Client: What surface does this antibody Fv cover?

Consultant: It covers a largely acidic helix, and the strands and loops beside it, on a pyridoxamine 5'-phosphate oxidase-like protein from Actinomycetospora. All structures and outcomes here are computed, not measured.

Client: The target sequence is: MLSPTTWTEIAPDDCEDLLRSCAHGRFLYTDRALPAIQPTRFQLEGSRLLFLAPPRLKIAQGHVFSFHVEADDAVWTVTAHGPVALQRPGPPQPRGRAGCRDTESFAVDPNEPLVLEIKLIVGHRIQRQAGSA

The starting design is: VH: QVKLVESGGGVVQPGRSLRLSCEASGFIFKYAYLHWVRQAPGKGLEWVAVIIGPGSNTYYADSVKGRFTISRDNSKNTVFMQMDSLRAEDTAVYYCHRRGRLLDTSSSYWGQGTLVTVSS VL: DIQMTQSPSTLSASVGDRVTITCRASQFIGDDLAWYQQKPGKAPKLLIYKASSLKSGVPSRFSGSGSETHFTLTISSLQPDDVATYYCQETLTEFLTFGQGTKVEIK

Co-folded model of the target and the binder:
Amino acid sequence: MLSPTTWTEIAPDDCEDLLRSCAHGRFLYTDRALPAIQPTRFQLEGSRLLFLAPPRLKIAQGHVFSFHVEADDAVWTVTAHGPVALQRPGPPQPRGRAGCRDTESFAVDPNEPLVLEIKLIVGHRIQRQAGSA
Amino acid sequence: QVKLVESGGGVVQPGRSLRLSCEASGFIFKYAYLHWVRQAPGKGLEWVAVIIGPGSNTYYADSVKGRFTISRDNSKNTVFMQMDSLRAEDTAVYYCHRRGRLLDTSSSYWGQGTLVTVSS
Amino acid sequence: DIQMTQSPSTLSASVGDRVTITCRASQFIGDDLAWYQQKPGKAPKLLIYKASSLKSGVPSRFSGSGSETHFTLTISSLQPDDVATYYCQETLTEFLTFGQGTKVEIK
């Protein structure tokens, strides 16, 4: 039985907190002219999302992509948008320093990670009316 | 319209305990990272503790580890700090603090602080 | 983990002077740095986030620069209302490390 639902916008600062509370999300990209979704672990480092590239991604560095995160109980969603690039050689990157919580979860990284620079963040809450008792 | 209101400060003797409270409104409390930051009279800002939403993950400065406990009650939108075995060097104004620094919507929010004085 | 070293500790200047405060991180923090102004008896007030982005409502005489480990707050023309203590803060980690503070005074 479907109950009425209300979608309300989440303030960007709240979206940041929600994003920081998660370690898994979905990278949204294009594969052979169709929308595609790659579930992946990610790390938030300042305003940057770090995650592994999908197997068939044809890289268009600097193009805008999306990264989506939702609650386990589906009561909220957050989507980040921004340009994506390969993590480049250069000054030492603070891998495993994002949040300073756990560096062992990155002990092995067989692919060069992608970096999404967050330029826009949008979130929504889903509020459901209780059904009849 | 974020609001943080600290309470529970006072004058206590060394070795005693106090419990600070921070009531919060204007944001999604359950998922917020909430901090205590203190400032001794005439001194700089010192980070003390963080509780990371939505769970029970907590981290402490070395100076208070083992003596202070941060906790939260999501039903009351309140963060607590239990301060045990208080010392004279714990005398400070204690601020409740929420960080947000993403894009041009980033904000930093502070309560007005609550004074804790530890003296004989 | 991250140590933030701020200098000078105290700075005296005349109204209209250009004032520069520096902050050095012990580790790479990219541009995850904030600057605060604090007047006596008040909570700190955010001036600059992401090293160089000016918070809305902050006078344009304030600016931030730097990246990686070396950062600067500049007041282009010091005003009497700018007498305060200024702090840098790393914003990369959950451990919110602050600099020691710089007290700015008018001569």

How are residues labelled?

Consultant: H: and L: mark the antibody's heavy and light chains, each numbered sequentially; target residues have no prefix. Each trial is compared with the parent, the best design so far.

Client: The first trial is H:Y31W + L:F28R. H:Y31 rests on helix residues D17, L18 and S21, while L:F28 grazes P92.

Consultant: Predicted binding is much weaker. No reliable pose emerges. Tryptophan may be too bulky against the helix, but either substitution could be responsible.

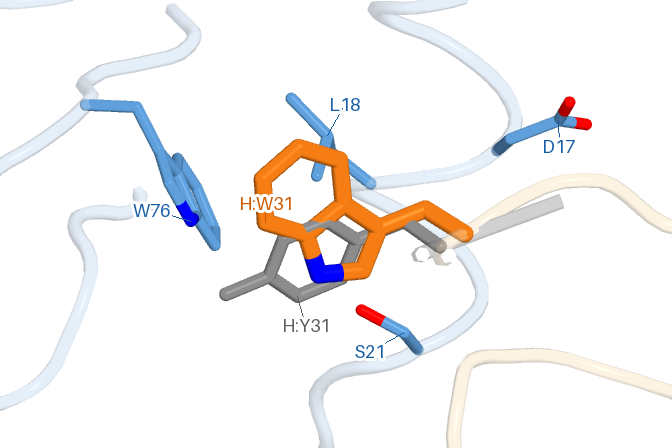
H:Y31W near D17, L18, S21 and W76, with the old side chain gray, the new one orange and target residues blue. The close-ups each come from a single predicted structure, whose polar contacts are dashed; some don't hold up in repeat predictions, and the text doesn't count them.

Client: What about H:R99P + H:R101Y, in CDR-H3? H:R99 sits near the like-charged R20, and the H:R101 backbone hydrogen-bonds to E16.

Consultant: The calculation strongly disfavors it. The model cannot place this variant confidently. Proline may distort the loop, and losing both positive charges may hurt beside an acidic helix.

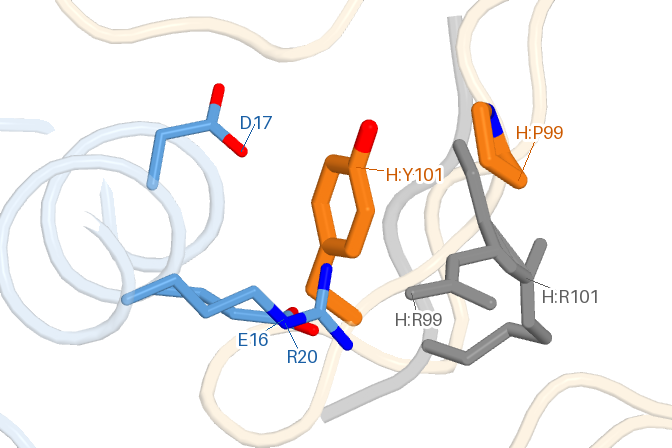
H:R99P + H:R101Y, overlaid on the parent's pose, with E16, D17 and R20.

Client: And H:D104S + L:G30Y? Neither original residue keeps steady contact with the target.

Consultant: Predicted affinity increases, so this becomes the parent. L:Y30 lies against R48, while H:S104 has no steady partner. The H:R101 bond to E16 disappears, and H:L103 leaves K119 and L120. An aromatic ring against arginine plausibly helps, as might shedding a negative charge.

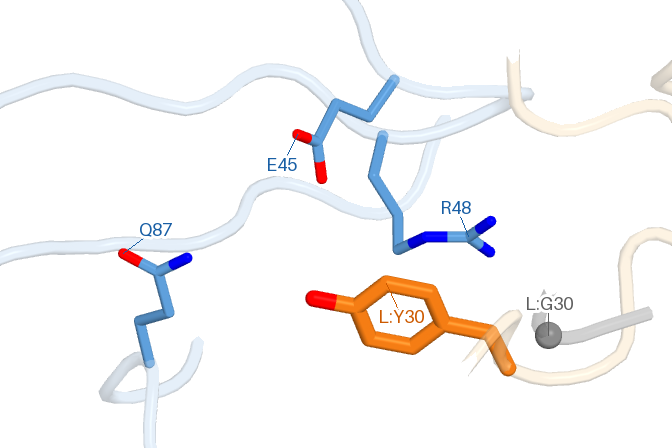
L:G30Y with E45, R48 and Q87.

Client: Next is H:Y31F + L:D32L. H:Y31 lies along the helix and now hydrogen-bonds to W76; L:D32 forms a salt bridge with R48.

Consultant: This is far less likely to bind, by the model. There is no dependable pose to inspect. The substitutions remove a hydroxyl and a charge partner for R48, and either loss could matter.

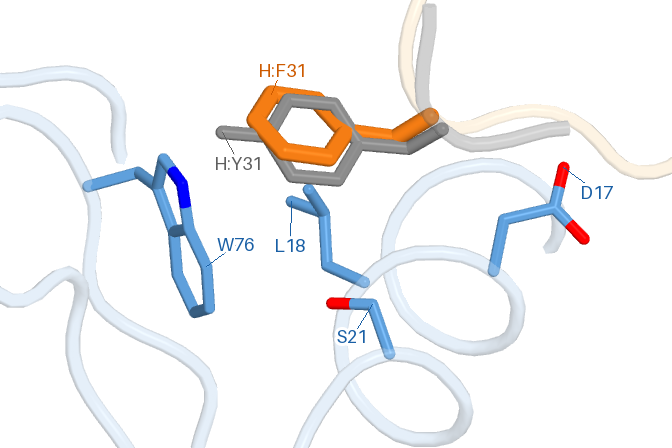
H:Y31F beside D17, L18, S21 and W76.

Client: How does H:I28M + H:L103I fare? H:I28 touches D14 and hydrogen-bonds to it through the backbone; H:L103 sits against S47, I118 and I121.

Consultant: It is predicted to strengthen binding and becomes the parent. H:M28 keeps its hold on D14 and reaches L18, while H:I103 shifts to K119. H:R101 regains its E16 bond and touches R20, and H:R99 moves away from R20. Methionine's longer nonpolar reach may help, as may the adjusted loop.

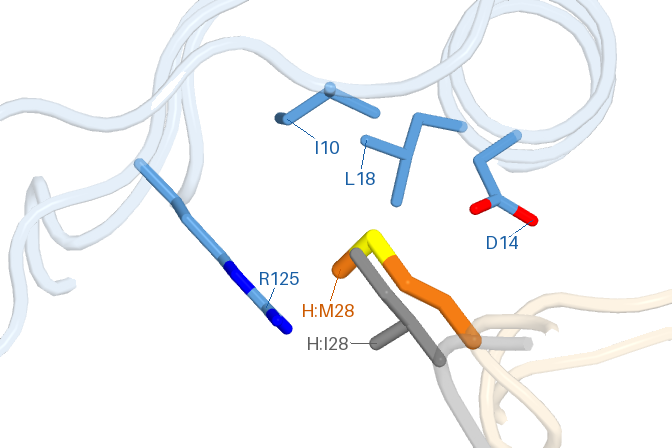
H:I28M among I10, D14, L18 and R125.

Client: What happens with H:A32N + L:F95D? H:A32 only brushes D17, and L:F95 has no lasting target contact.

Consultant: Predicted affinity decreases sharply. The new residues add no contacts. H:R101 gains a salt bridge with E16 but leaves R20, and H:P54 leaves S21. These shifts hardly explain the drop; the original residues may support the antibody's own loops.

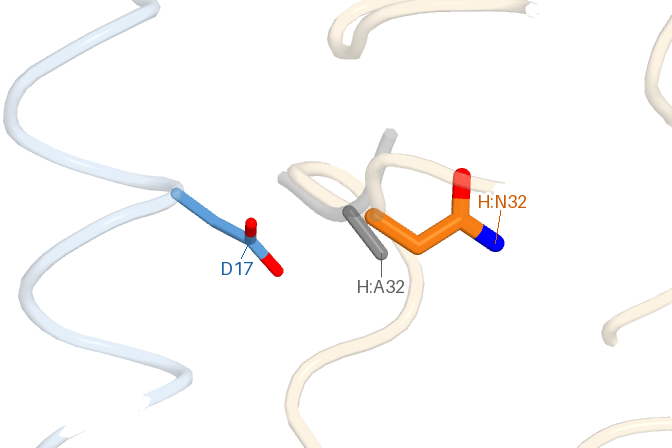
H:A32N next to D17.

Client: Consider H:S104W + L:K50D. H:S104 grazes P12, while L:K50 hydrogen-bonds to S47 and forms a salt bridge with E117.

Consultant: Predicted binding is weaker. H:W104 settles against K119 and L120, and H:R101 again trades R20 for an E16 salt bridge, but L:D50 loses touch with the target. Reversing the charge facing E117 probably costs more than the tryptophan supplies.

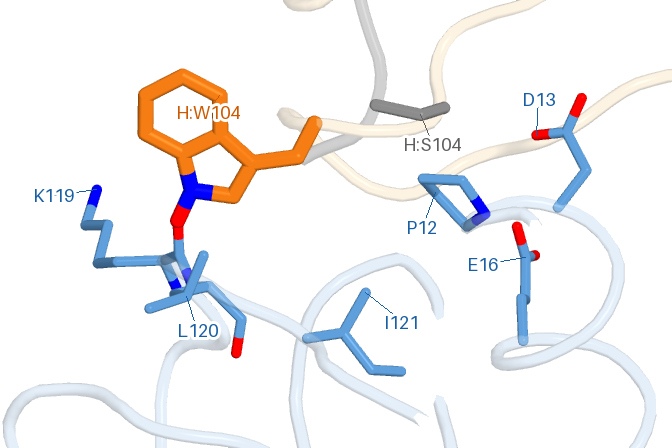
H:S104W with P12, D13, E16, K119, L120 and I121.

Client: And H:F27W + L:Y30G? H:F27 just skims D14, and L:Y30 rests on R48.

Consultant: It is predicted to weaken binding greatly. H:W27 reaches I10, W76 and R125, and H:Y109 meets D13, but L:G30 leaves R48. The backbone bonds to D14 and E16 vanish, H:L102 leaves S47, and H:R99 nears R20 again. Tryptophan may pull the antibody out of register just as the tyrosine's support goes.

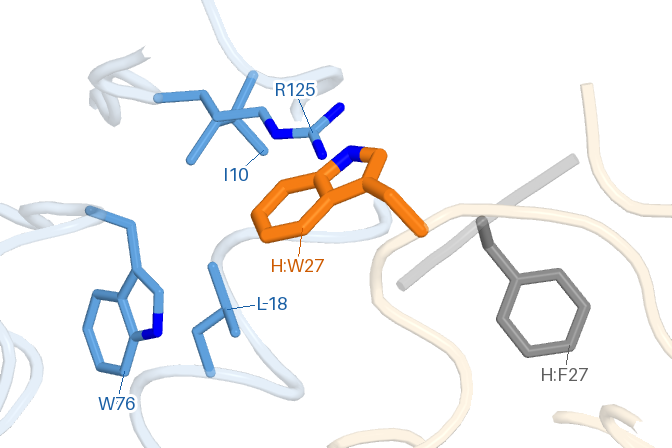
H:F27W, with the parent overlaid on the variant's pose, near I10, L18, W76 and R125.

Client: What of H:A32D + L:E94L? H:A32 lightly touches D17; L:E94 has no steady target partner.

Consultant: The calculation heavily disfavors this pair. No credible pose forms. Aspartate could repel D17, though the asparagine trial suggests that size may also matter here. L:E94L could contribute too.

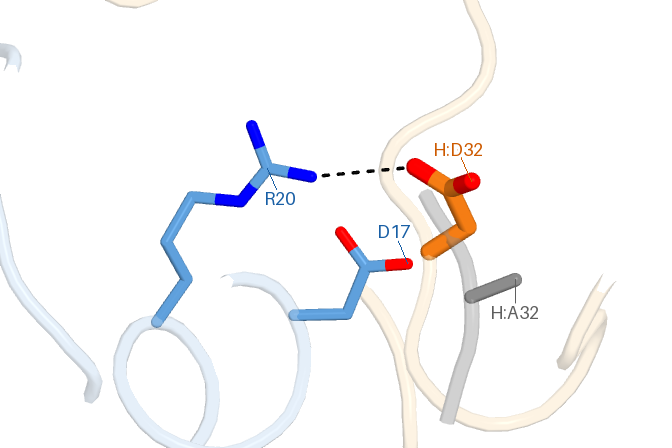
H:A32D near D17 and R20.

Client: Now take H:Y33L + H:S107D. H:Y33 lies against R20, and H:S107 hydrogen-bonds to D13.

Consultant: Predicted affinity is about the same, so the parent stays. H:L33 still meets R20, suggesting that a ring is optional, while H:D107 loses D13. H:R101 trades its E16 and R20 contacts for D13, and H:R99 pairs with E16 while nearing R20. These changes may offset each other.

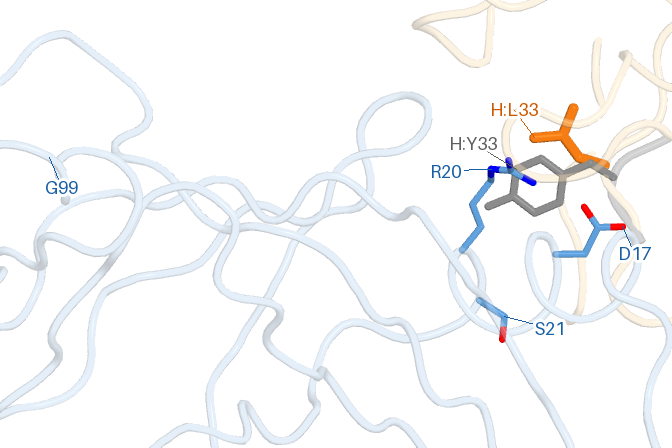
H:Y33L with D17, R20, S21 and G99.

Client: How about H:G53S + H:S107Y? H:G53 skims S21, and H:S107 has its bond to D13.

Consultant: Predicted binding hardly changes, and neither substitution is kept. H:S53 still only skims S21. H:Y107 lies on D13 and E16 and hydrogen-bonds to D17, while H:R101 leaves R20. Position H:107 appears tolerant, and added contacts need not mean a gain.

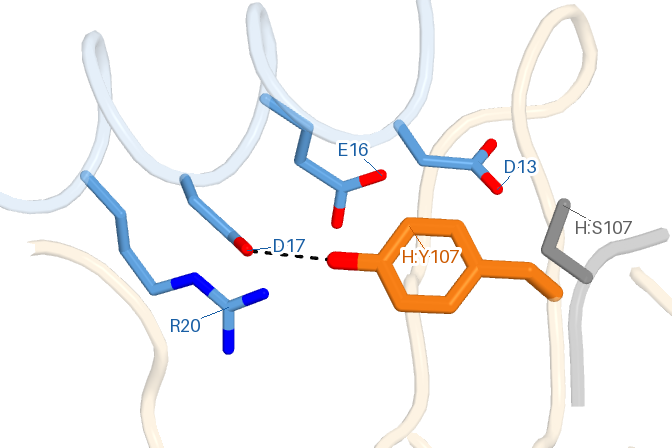
H:S107Y beside D13, E16, D17 and R20.

Client: And H:Y31D + H:Y59F? In this parent H:Y31 touches D17 and L18, while H:Y59 makes no steady contact.

Consultant: It is about as likely to bind, by the model, and the parent stands. H:D31 keeps only L18, H:F59 remains unengaged, and H:P54 leaves S21. Tyrosine therefore seems dispensable at H:31 here. The earlier losses may reflect large, more hydrophobic rings or the accompanying light-chain substitutions.

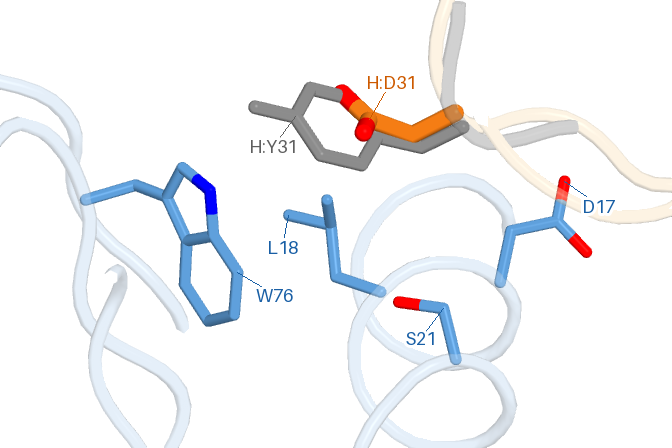
H:Y31D with D17, L18, S21 and W76.

Client: What does H:Y33K + H:R98K do? H:Y33 rests on R20. H:R98 touches D13, hydrogen-bonds to its backbone, and forms salt bridges with D14 and D17.

Consultant: The calculation favors it, making it the parent. H:K33 still lies against R20, H:K98 keeps only the D17 bridge, and H:R101 leaves R20. The contacts do not explain the gain. Extra positive charge may suit the acidic helix, despite R20.

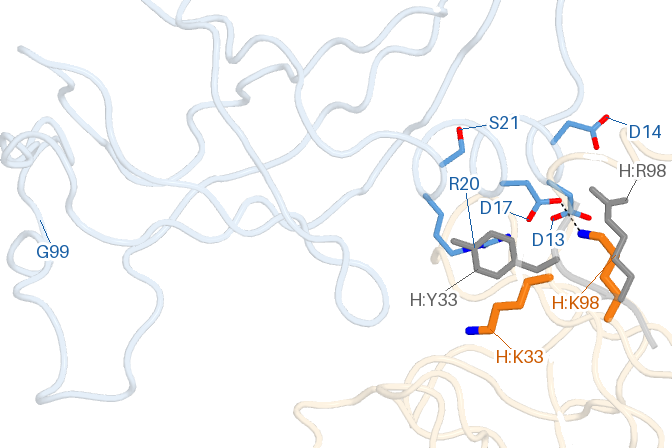
H:Y33K + H:R98K with D13, D14, D17, R20, S21 and G99.

Client: What about H:T105S + L:S53N? H:T105 touches P12 and hydrogen-bonds to E16; L:S53 has no steady partner.

Consultant: Predicted affinity is essentially unchanged, so the parent remains. H:S105 keeps those contacts and adds D13, while L:N53 stays unengaged. H:I52 meets R20, and H:S104 bonds to the I121 backbone. The shared hydroxyl probably lets serine stand in for threonine.

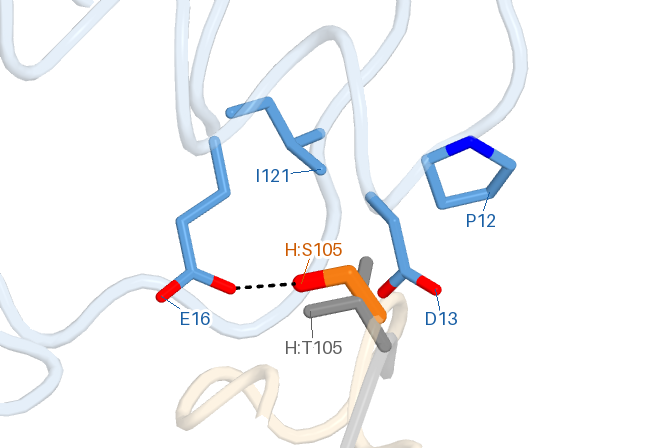
H:T105S among P12, D13, E16 and I121.

Client: And H:R101F + L:D32A? The H:R101 backbone bonds to E16, and L:D32 pairs with R48.

Consultant: This is predicted to weaken binding. H:F101 keeps the backbone bond and lies against E16, L44 and G46, but L:A32 loses R48. H:L102 also leaves E16 and S47, and H:T105 leaves P12. The lost salt bridge is a plausible cause, as is a ring displacing CDR-H3.

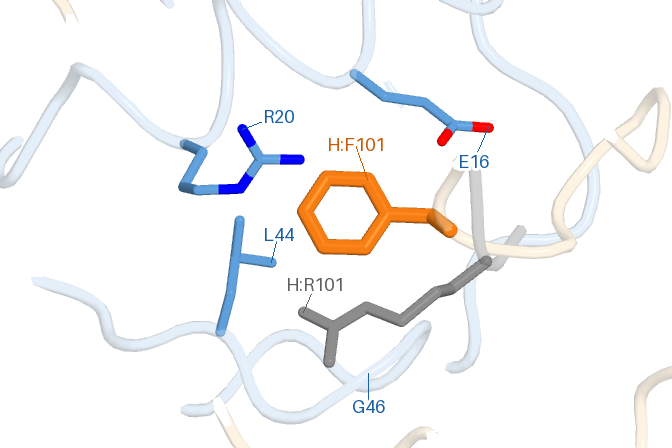
H:R101F with E16, R20, L44 and G46.

Client: Which design comes out best overall?

Consultant: It carries H:I28M + H:Y33K + H:R98K + H:L103I + H:D104S + L:G30Y. Its predicted binding is much stronger than the starting design's, with a confidently modelled interface. Its sequence is: VH: QVKLVESGGGVVQPGRSLRLSCEASGFMFKYAKLHWVRQAPGKGLEWVAVIIGPGSNTYYADSVKGRFTISRDNSKNTVFMQMDSLRAEDTAVYYCHKRGRLISTSSSYWGQGTLVTVSS VL: DIQMTQSPSTLSASVGDRVTITCRASQFIYDDLAWYQQKPGKAPKLLIYKASSLKSGVPSRFSGSGSETHFTLTISSLQPDDVATYYCQETLTEFLTFGQGTKVEIK

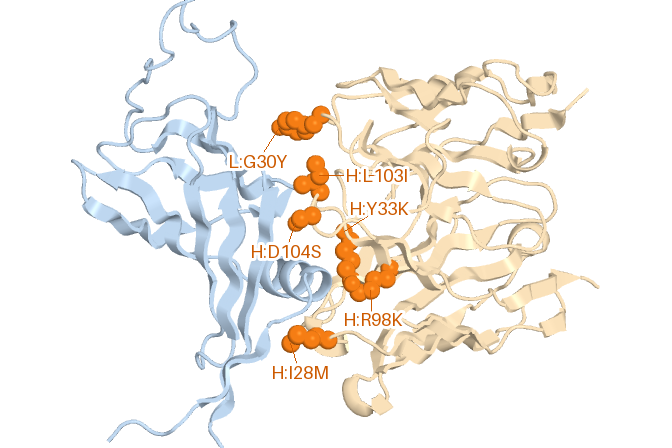
The final complex, with the target pale blue, the binder pale orange and side chains differing from the start as orange spheres.

Client: So what does this target want from a binder?

Consultant: Along the helix, the predictions favor a positive H:98 facing D17, a flexible nonpolar H:28 reaching L18, a small hydroxyl side chain at H:105 for E16, and lysine at H:33. The H:R101 backbone also holds E16, while the nonpolar H:L102 and H:I103 cover the neighboring I118, I121 and K119. On the light chain, they favor tyrosine at L:30 and acids at L:31 and L:32 around R48, with a positive L:50 for E117. H:107 accepts varied side chains.

The calculation disfavors variants that remove the L:32 acid, reverse the L:50 charge, enlarge H:A32, put proline at H:99 or a ring at H:101, or place tryptophan at H:27 or H:31. Every substitution comes paired with another, so these individual preferences remain inferences.